Target, DUF4252 domain-containing protein from Barnesiella: MLVMKRLYKILITSLLLVGTSVAQAQEGLAIAPLFAGQYNHDKQAVVVLIKGDKLKEYHLSLFRSIAITDRPDDVALFEAAVRADSSKANNSETVKSGNNTIAGYYQLPPASPGGENRFILFRKLSPDDATLIYLEGHTQLDRLIKLFINKKQ
Starting binder, a minibinder of 75 residues: DEERLQKLVILYIELSLRPRPVGPPPSFALRLLGKAIKKAAREADEEEGDDDDDDENVAGVDYEDAVAAGRAVLA

A model of the two together, with the target as the first chain:
């Protein structure tokens, strides 16, 4: 019994190590750990969580955001996580300045059949400042962009 | 109230996401709006477990100041 438990732990750990490199990109979002609470008490971060009927007119059920200020290491961490998740998008739009992507807007399929679309919205305001937004809802990226980003130029 | 919360959220999303010409980052306005959103959500839902006072500064945040800060950046 105890040896079998250790064998399962070794196998699970080995699978998690390989899966951590690949399975987090496939089974979960690389941005998910950023929302696990590490910024909730950070004075250089603004963490917002809104859910329920408050966003109903936009067909959204969840809005989560982290805005960080004066934290270049965290900006780099956010960029890397968003880049890892960007390969999962079925619709996307990016904004570039030179060779640098300064905003990325990504629509991801639901985590499970019949679920809500997922959205990652990232903007790098400077090398030290960034905002990461995660949304869920029965809507499309084009509609969100039209409503909030590209109304009329 | 719930109407104020929706207006703050809209401004926050617009400020966070709209592409803008070269200019200073709107970090102050985003911080002020985020605090105002937390305050408004607490007042609209009557829930008093708003992060266990980890953000005491929300008590001093004024709705009209947050809206003005966001609109100034978007103008």
């Amino acid at each position: 019994m105890l040896v079998m438990k250790r064998l399962y732990k070794i196998l699970i750990t080995s699978l998690l190590l390989v899966g951590t490199s690949v399975a987090q990109a496939q089974e979960g979002l690389a941005i998910a750990p950023l929302f696990a609470g590490q910024y909730n008490h950070d004075k250089q971060a603004v963490v917002v969580l809104i859910k329920g009927d408050k966003l109903k007119e936009y067909h959204l059920s969840l809005f989560r955001s982290i805005a960080i200020t004066d934290r270049p290491d965290d900006v780099a961490l956010f960029e890397a996580a968003v880049r890892a998740d960007s390969s999962k998008a079925n619709n996307s739009e990016t904004v570039k300045s030179g060779n640098n992507t300064i905003a990325g807007y990504y629509q991801l399929p639901p985590a499970s059949p019949g679920g809500e679309n997922r959205f990652i919205l990232f903007r790098k305001l400077s090398p030290d400042d960034a905002t990461l937004i995660y949304l869920e809802g029965h809507t499309q990226l084009d509609r969100l962009i039209k409503l909030f980003i590209n109304k009329k130029q | 109230d719930e109407e104020r919360l929706q207006k703050l959220v809209i401004l926050y999303i617009e400020l966070s996401l709209r592409p803008r010409p070269v200019g200073p980052p709107p970090s102050f306005a985003l911080r002020l709006l985020g605090k105002a959103i937390k305050k408004a959500a607490r007042e609209a839902d009557e829930e008093e477990g708003d992060d266990d006072d980890d953000d005491e500064n929300v008590a001093g945040v004024d709705y009209e100041d947050a809206v003005a800060a966001g609109r100034a950046v978007l103008a």

Everything said here about structure or binding is computed, and none of it has been measured.

## Design 1: R18K + P19D + P25V

Q: On the binder, R18 and P19 sit in the loop after helix 1 and rest on the target's I149, with P19 also on V95. P25, further along, only grazes the target's L125, S126 and D129. True or false: R18K + P19D + P25V makes the binder a weaker binder of the target?

A: False; its binding is predicted to barely shift, so the starting design remains the current lead. K18 makes a backbone H-bond to the target's R123, D19 forms a salt bridge with that same R123, and V25 finds no steady contact. The pose also shifts. The new charge pairing probably makes up for the packing lost on I149 and V95.

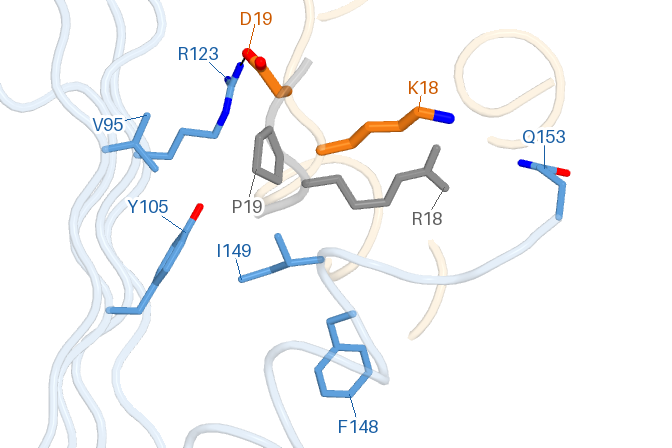
R18K and P19D near target residues V95, R123 and I149, with the old side chains in gray, the new ones in orange and the target in blue. Here and below, any dashes link polar atoms that lie close in one sampled model; the text follows the consensus of the predictions, so the two can differ.

## Design 2: Q6I + I13Y + R18V

Q: In the binder's helix 1, the Q6 side chain H-bonds to the backbone of the target's K54, and I13 packs on F63 and F148. R18 lies on I149. I'm sorry to bother you, but could you say whether Q6I + I13Y + R18V is a favourable change for binding the target?

A: No, unfavourable: the prediction is weaker binding, and the current lead stays. The model gives no trustworthy pose, so there are no new contacts to read and the three mutations can't be told apart. One possible reason is size, since tyrosine is much bulkier than the isoleucine that fits against F63 and F148.

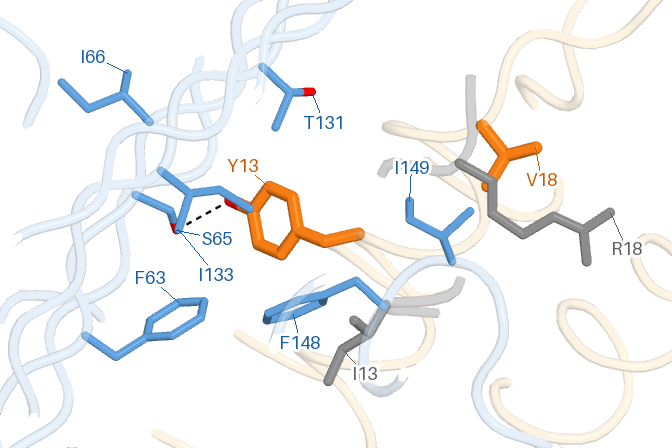
I13Y and R18V near target residues F63, F148 and I149.

## Design 3: I10A + L17V + P25K

Q: In the binder's helix 1, I10 packs on the target's Y58. L17 packs on L121, I133 and I149, and its backbone H-bonds to Y105. P25 still only grazes the target. Could you be kind and say whether after I10A + L17V + P25K the binder attaches to the target better than before?

A: Yes, it is predicted to attach much better, and this design becomes the current lead. K25 forms salt bridges with the target's D70 and D129. V17 keeps the backbone H-bond and packs on Y105, L121, R123, T131 and I133, while A10 now touches F148. The pose shifts as well. A positive charge facing two acidic residues is a likely contributor, but the mutations arrive together, so none can claim the gain.

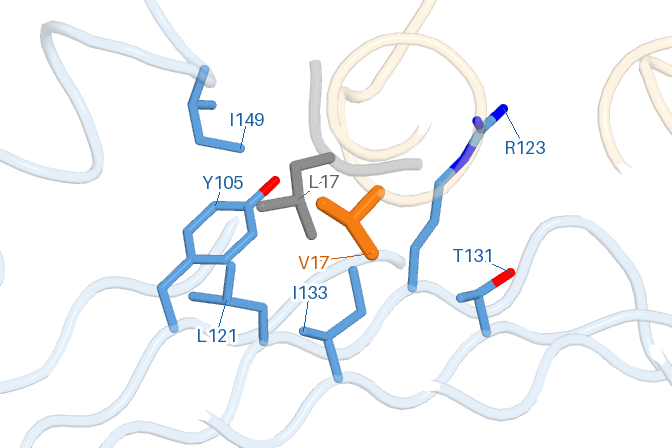
L17V among target residues Y105, L121, R123, T131 and I133.

## Design 4: V17L + V22N + P26R

Q: V17 has the contacts just described. V22, in the binder's loop, touches nothing steadily, and P26, at the start of helix 2, lightly meets the target's L125. Is V17L + V22N + P26R tolerated without loss of affinity?

A: Yes, tolerated, with predicted affinity about unchanged; the current lead stays. L17 packs on Y105, L121, I133 and I149, and its backbone H-bond moves to R123. N22 H-bonds to D129 and packs on L125, which R26 also covers. Leucine and valine are both greasy and close in size, which may be why this patch accepts either.

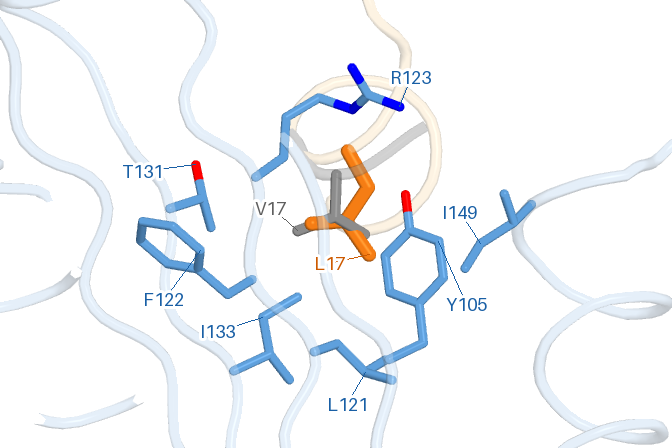
V17L among target residues Y105, L121, R123, I133 and I149.

## Design 5: K7L + V17Q + E56R

Q: The binder's K7 hardly meets the target's Y58, and E56, in a distant loop, touches nothing steadily. V17 is in its greasy patch, as before. If the K7L + V17Q + E56R variant were made, would it lose grip on the target?

A: Yes, its grip is predicted to loosen, and the current lead stays. Q17 H-bonds to Y105 but packs only on I149, giving up L121 and I133. L7 and R56 have no steady contact, and K25 loses its salt bridge with D70. The likeliest reason is that a polar side chain suits this greasy patch poorly.

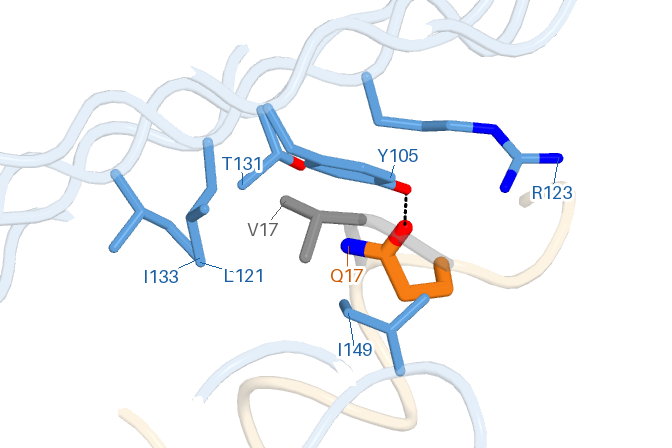
V17Q among target residues Y105, L121, I133 and I149.

## Design 6: L5F + R31K + A44G

Q: L5, in the binder's helix 1, packs on the target's I50 and K54. In helix 2, R31 lightly meets V46 and A44 packs on K54. True or false: L5F + R31K + A44G makes the binder a weaker binder of the target?

A: True, it is predicted to become much weaker, and the current lead stays. Yet F5 holds I50 and K54 and adds L55, and K31 packs on V46. G44 barely reaches K54, while V9 loses L55 and A10 loses F148. These contacts don't account for so large a drop; glycine's tendency to loosen a helix may play a part.

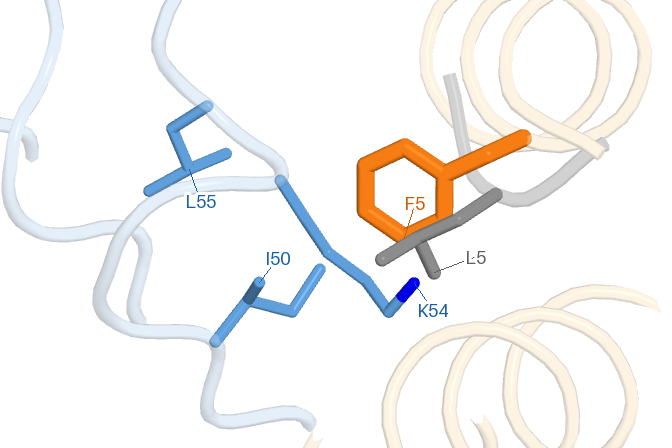
L5F beside target residues I50, K54 and L55.

## Design 7: Q6Y + K38I + E56Y

Q: The binder's Q6 side chain H-bonds to the backbone of the target's K54 and packs on E57 and Y58. The K38 side chain, in helix 2, H-bonds to the backbone of V47. E56 touches nothing steadily. I'm sorry to bother you, but could you say whether Q6Y + K38I + E56Y is a favourable change for binding the target?

A: Neutral, neither favourable nor harmful by prediction; the current lead stays. Y6 keeps its old contacts, H-bonds to the backbone of K56 and E57 too, and packs on K54 and L55. Y56 packs on N40 and V47, but I38 only brushes V47. The larger aromatic side chains probably offset the H-bond lost at 38.

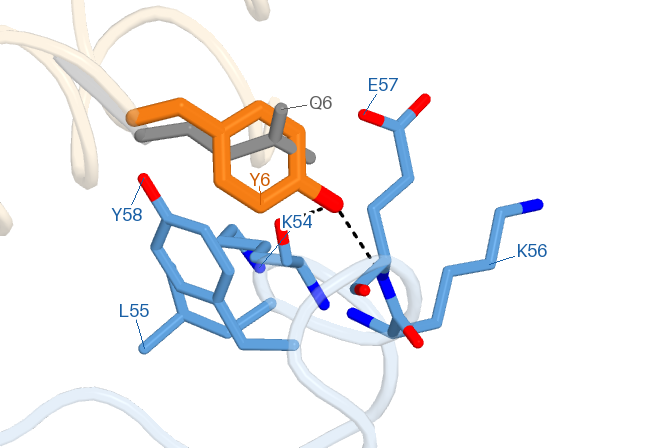
Q6Y beside target residues K54, L55, K56, E57 and Y58.

## Design 8: V9I + I13V + E14D

Q: All three sit in the binder's helix 1. V9 packs on the target's L55 and F63, I13 on F63 and F148, and E14 forms a salt bridge with K151. Could you be kind and say whether after V9I + I13V + E14D the binder attaches to the target better than before?

A: No, it is predicted to attach less well, and the current lead stays. I9 turns to I50 and F148, V13 keeps both phenylalanines, and D14 loses K151. Aspartate is shorter than glutamate, so it may simply not reach, though the other two mutations could share the blame.

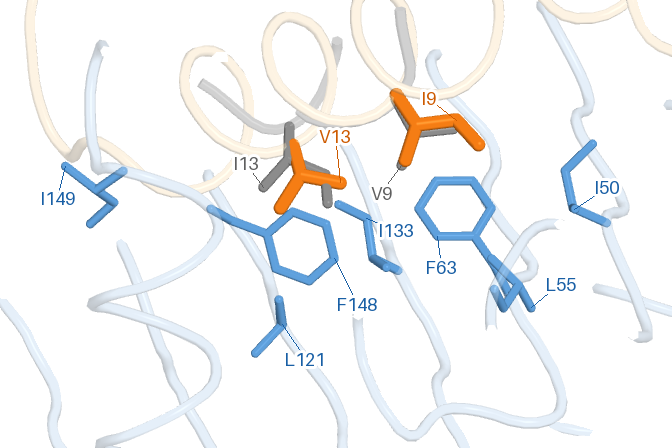
V9I and I13V near target residues I50, L55, F63 and F148.

## Design 9: Y12I + V17Y + G34M

Q: The binder's Y12 packs on the target's V48, F63 and S65 and H-bonds to S65. V17 fills its greasy patch, and G34, in helix 2, just brushes V46 and V48. Is Y12I + V17Y + G34M tolerated without loss of affinity?

A: No, a large loss of affinity is predicted, and the current lead stays. No reliable pose comes out, so new contacts can't be described. Isoleucine has no hydroxyl with which to H-bond to S65, which is one plausible cause among three mutations.

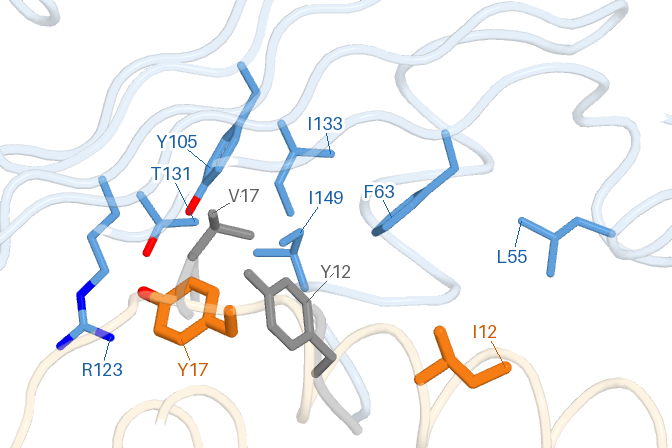
Y12I and V17Y, laid onto the earlier design's pose, near target residues F63, Y105, R123 and I133.

## Design 10: P26M + R31L + K38L

Q: All three belong to the binder's helix 2. P26 lightly meets the target's L125, R31 lightly meets V46, and the K38 side chain H-bonds to the backbone of V47. If the P26M + R31L + K38L variant were made, would it lose grip on the target?

A: Yes, its grip is predicted to loosen greatly, and the current lead stays. M26 packs on L125 and L31 on V46, while L38 only brushes V47. The lost H-bond at 38 is unlikely to be the whole story, because design 7 loses it too and holds level. The contacts leave the size of the drop unexplained.

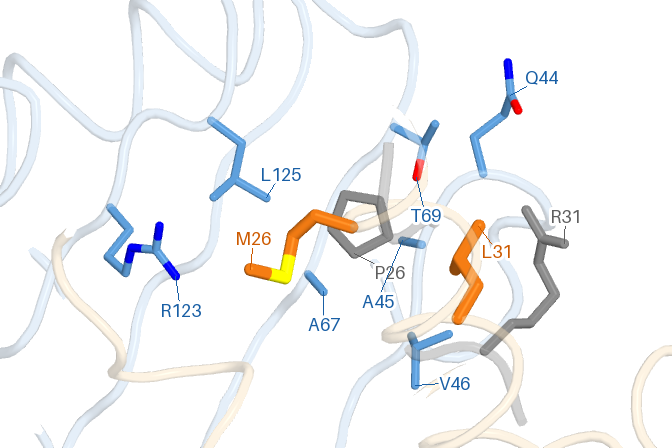
P26M and R31L near target residues V46, R123 and L125.

## Design 11: Y12W + D45Q + E56Y

Q: Y12 has the contacts given in design 9. D45, in the binder's helix 2, forms a salt bridge with the target's K54, and E56 touches nothing steadily. True or false: Y12W + D45Q + E56Y makes the binder a weaker binder of the target?

A: True, much weaker by prediction, and the current lead stays. W12 keeps the H-bond to S65 and even adds packing on V46 and A67. Q45 still packs on K54, and Y56 finds nothing. The likely weak point is Q45, which has no charge to pair with K54, though the bulkier W12 can't be cleared.

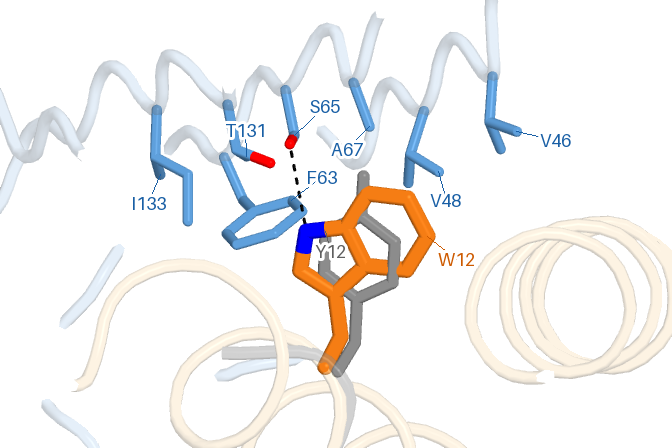
Y12W among target residues V46, V48, F63, S65 and A67.

## Design 12: L5A + K7A + R18Y

Q: The binder's L5 packs on the target's I50 and K54, and K7 hardly meets Y58. R18 makes a backbone H-bond to R123, while its side chain packs on I149 and H-bonds to that residue's backbone. I'm sorry to bother you, but could you say whether L5A + K7A + R18Y is a favourable change for binding the target?

A: No, strongly unfavourable by prediction, and the current lead stays. A5 barely meets K54 and A7 meets nothing. Y18 keeps the backbone H-bond and the packing on I149 but not the side-chain H-bond. Alanine is probably too small to fill the space that L5 occupies.

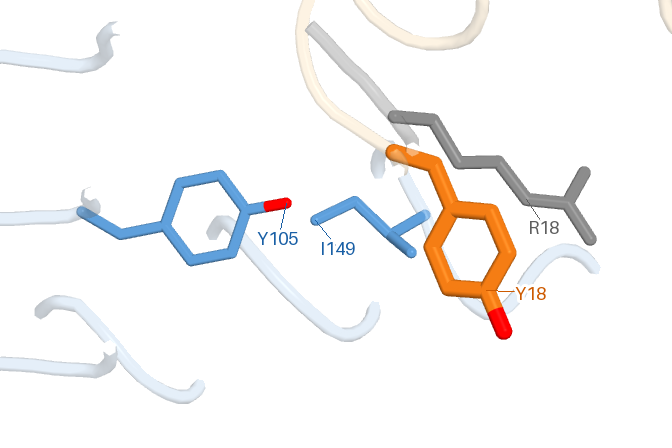
R18Y near target residues Y105 and I149.

## Design 13: E2N + Q6L + V22N

Q: E2, near the binder's start, lies close to the target's D53, which has the same negative charge. Q6 has the contacts given in design 7, and V22 touches nothing steadily. Could you be kind and say whether after E2N + Q6L + V22N the binder attaches to the target better than before?

A: Yes, it is predicted to attach better, and this design becomes the current lead. The N2 side chain H-bonds to the backbone of K54. L6 gives up its side-chain H-bond but packs on L55, E57 and Y58. N22 still has no steady contact, and K25 loses D70. Relief from the repulsion at D53 is a likely help, though L6 may contribute as much.

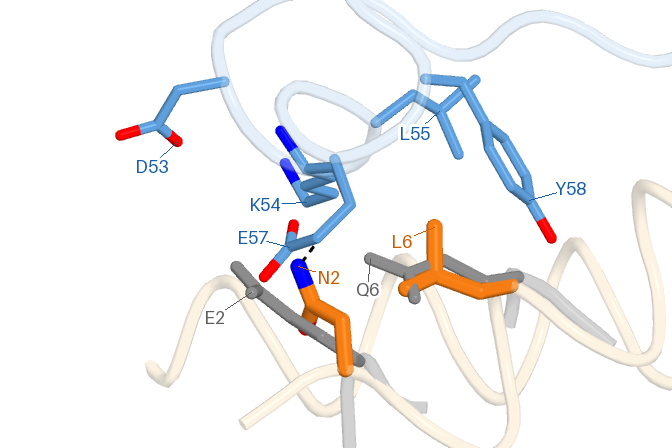
E2N and Q6L near target residues D53, K54, L55, E57 and Y58.

## Design 14: N2R + P19Q + R31L

Q: The binder's N2 side chain H-bonds to the backbone of the target's K54. P19 packs on V95 and I102, and R31 on V46. Is N2R + P19Q + R31L tolerated without loss of affinity?

A: No, a large loss of affinity is predicted, and the current lead stays. R2 packs on K54 and forms a salt bridge with E57, but it also lies close to K56, another positive charge. Q19 keeps V95 only, and L31 still packs on V46. Repulsion from K56 may be part of the reason.

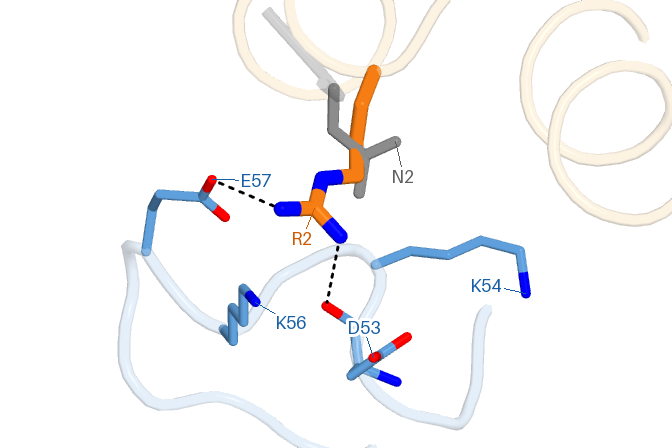
N2R near target residues K54, K56 and E57.

## Design 15: A10R + R18D + P26R

Q: The binder's A10 packs on the target's F148. R18 makes a backbone H-bond to R123 and packs on I149, and P26 packs on L125. If the A10R + R18D + P26R variant were made, would it lose grip on the target?

A: No, its grip is predicted to stay about the same, and so does the current lead. R10 packs on Y58 and F148, and its side chain H-bonds to the backbone of L147. D18 keeps only the backbone H-bond. R26 packs on L125 and R123, despite sharing R123's charge. The pose shifts, and E14 loses its salt bridge with K151. What R10 gains probably balances these losses.

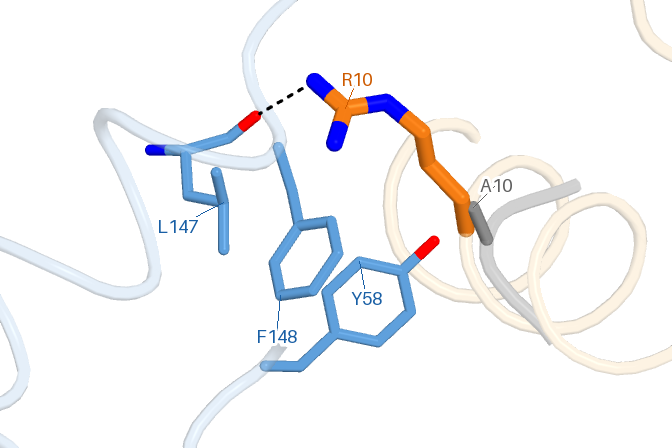
A10R near target residues Y58, L147 and F148.

## Design 16: S16K + I37M + D45Y

Q: The binder's S16, in helix 1, packs on the target's T131. In helix 2, I37 packs on V48 and I50, and D45 forms its salt bridge with K54. True or false: S16K + I37M + D45Y makes the binder a weaker binder of the target?

A: True, much weaker by prediction, and the current lead stays. K16 packs on T131 and I133, and M37 on V48 and F63. Y45 packs on I50, and its side chain H-bonds to the backbone of K51. The missing charge pair with K54 is again a plausible cause, as in design 11, but not an isolated one.

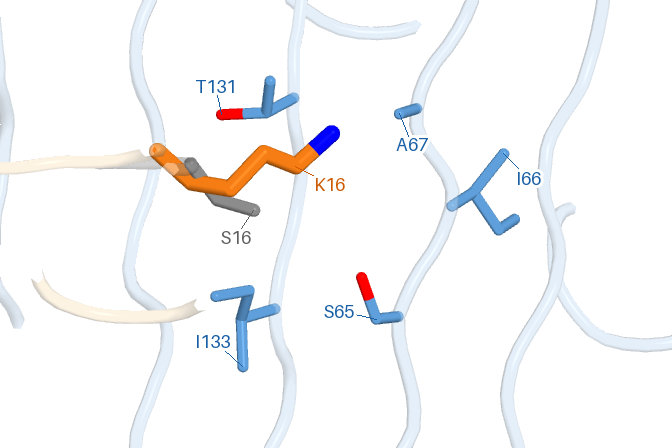
S16K near target residues T131 and I133.

## Design 17: I13P + V17I + D45E

Q: The binder's I13 packs on the target's F63, I133 and F148. V17 packs on Y105, L121, R123, I133 and I149, and D45 pairs with K54. I'm sorry to bother you, but could you say whether I13P + V17I + D45E is a favourable change for binding the target?

A: No, strongly unfavourable by prediction, and the current lead stays. There is no dependable pose to read. Proline in the middle of a helix usually disrupts it, which makes I13P the likeliest culprit, though it isn't tested alone.

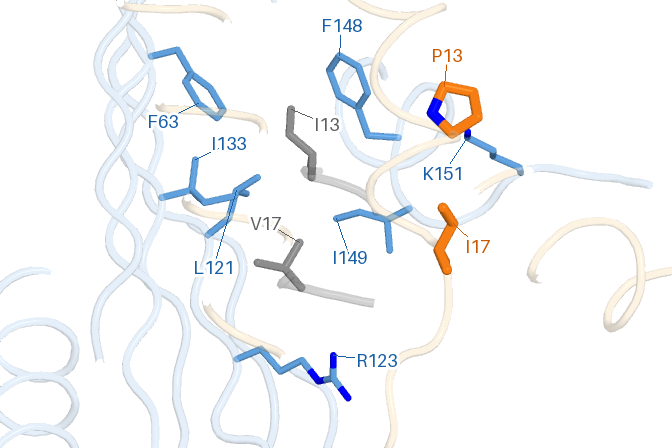
I13P and V17I, laid onto the earlier design's pose, near target residues F63, I133, F148 and I149.

## The best design

Design 13 finishes as the overall best, predicted to bind far better than the start. It carries E2N, Q6L, I10A, L17V, V22N and P25K: DNERLLKLVALYIELSVRPRPNGPKPSFALRLLGKAIKKAAREADEEEGDDDDDDENVAGVDYEDAVAAGRAVLA

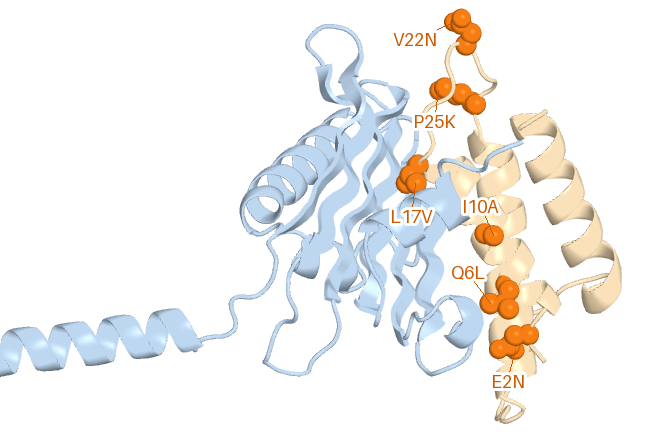
The whole final complex, with the target in pale blue, the binder in pale orange and the side chains that differ from the start as orange spheres.

## What this target wants from a binder

The predictions favor a greasy helix 1. L5, L6, V9, I13 and V17 lie along the target's L55, F63, L121, I133 and F148. Position 17 does well with valine or leucine and poorly in the designs that carry glutamine or tyrosine. At 13, every replacement tried comes with a loss, so isoleucine is the safe choice. Position 5 seems to want leucine, and position 12 a tyrosine that can both pack and H-bond to S65. Position 6 is more flexible: tyrosine holds level and leucine is part of a gain.

Charge matters around this core. The predictions favor lysine at 25, facing D129, and aspartate at 45, facing K54; all three designs that change D45 fall far. Position 2 sits among charges of both signs, and neutral asparagine fares better there than glutamate or arginine. R31 is also best kept, although its contacts don't show why.

Some places are forgiving. Position 10 accepts alanine or arginine, position 18 accepts lysine or aspartate, and position 26 accepts arginine. What to avoid is proline within helix 1, polar or oversized side chains at 17, and like charges facing each other near position 2. Because the mutations always come in threes, each of these lessons is a lead to test singly.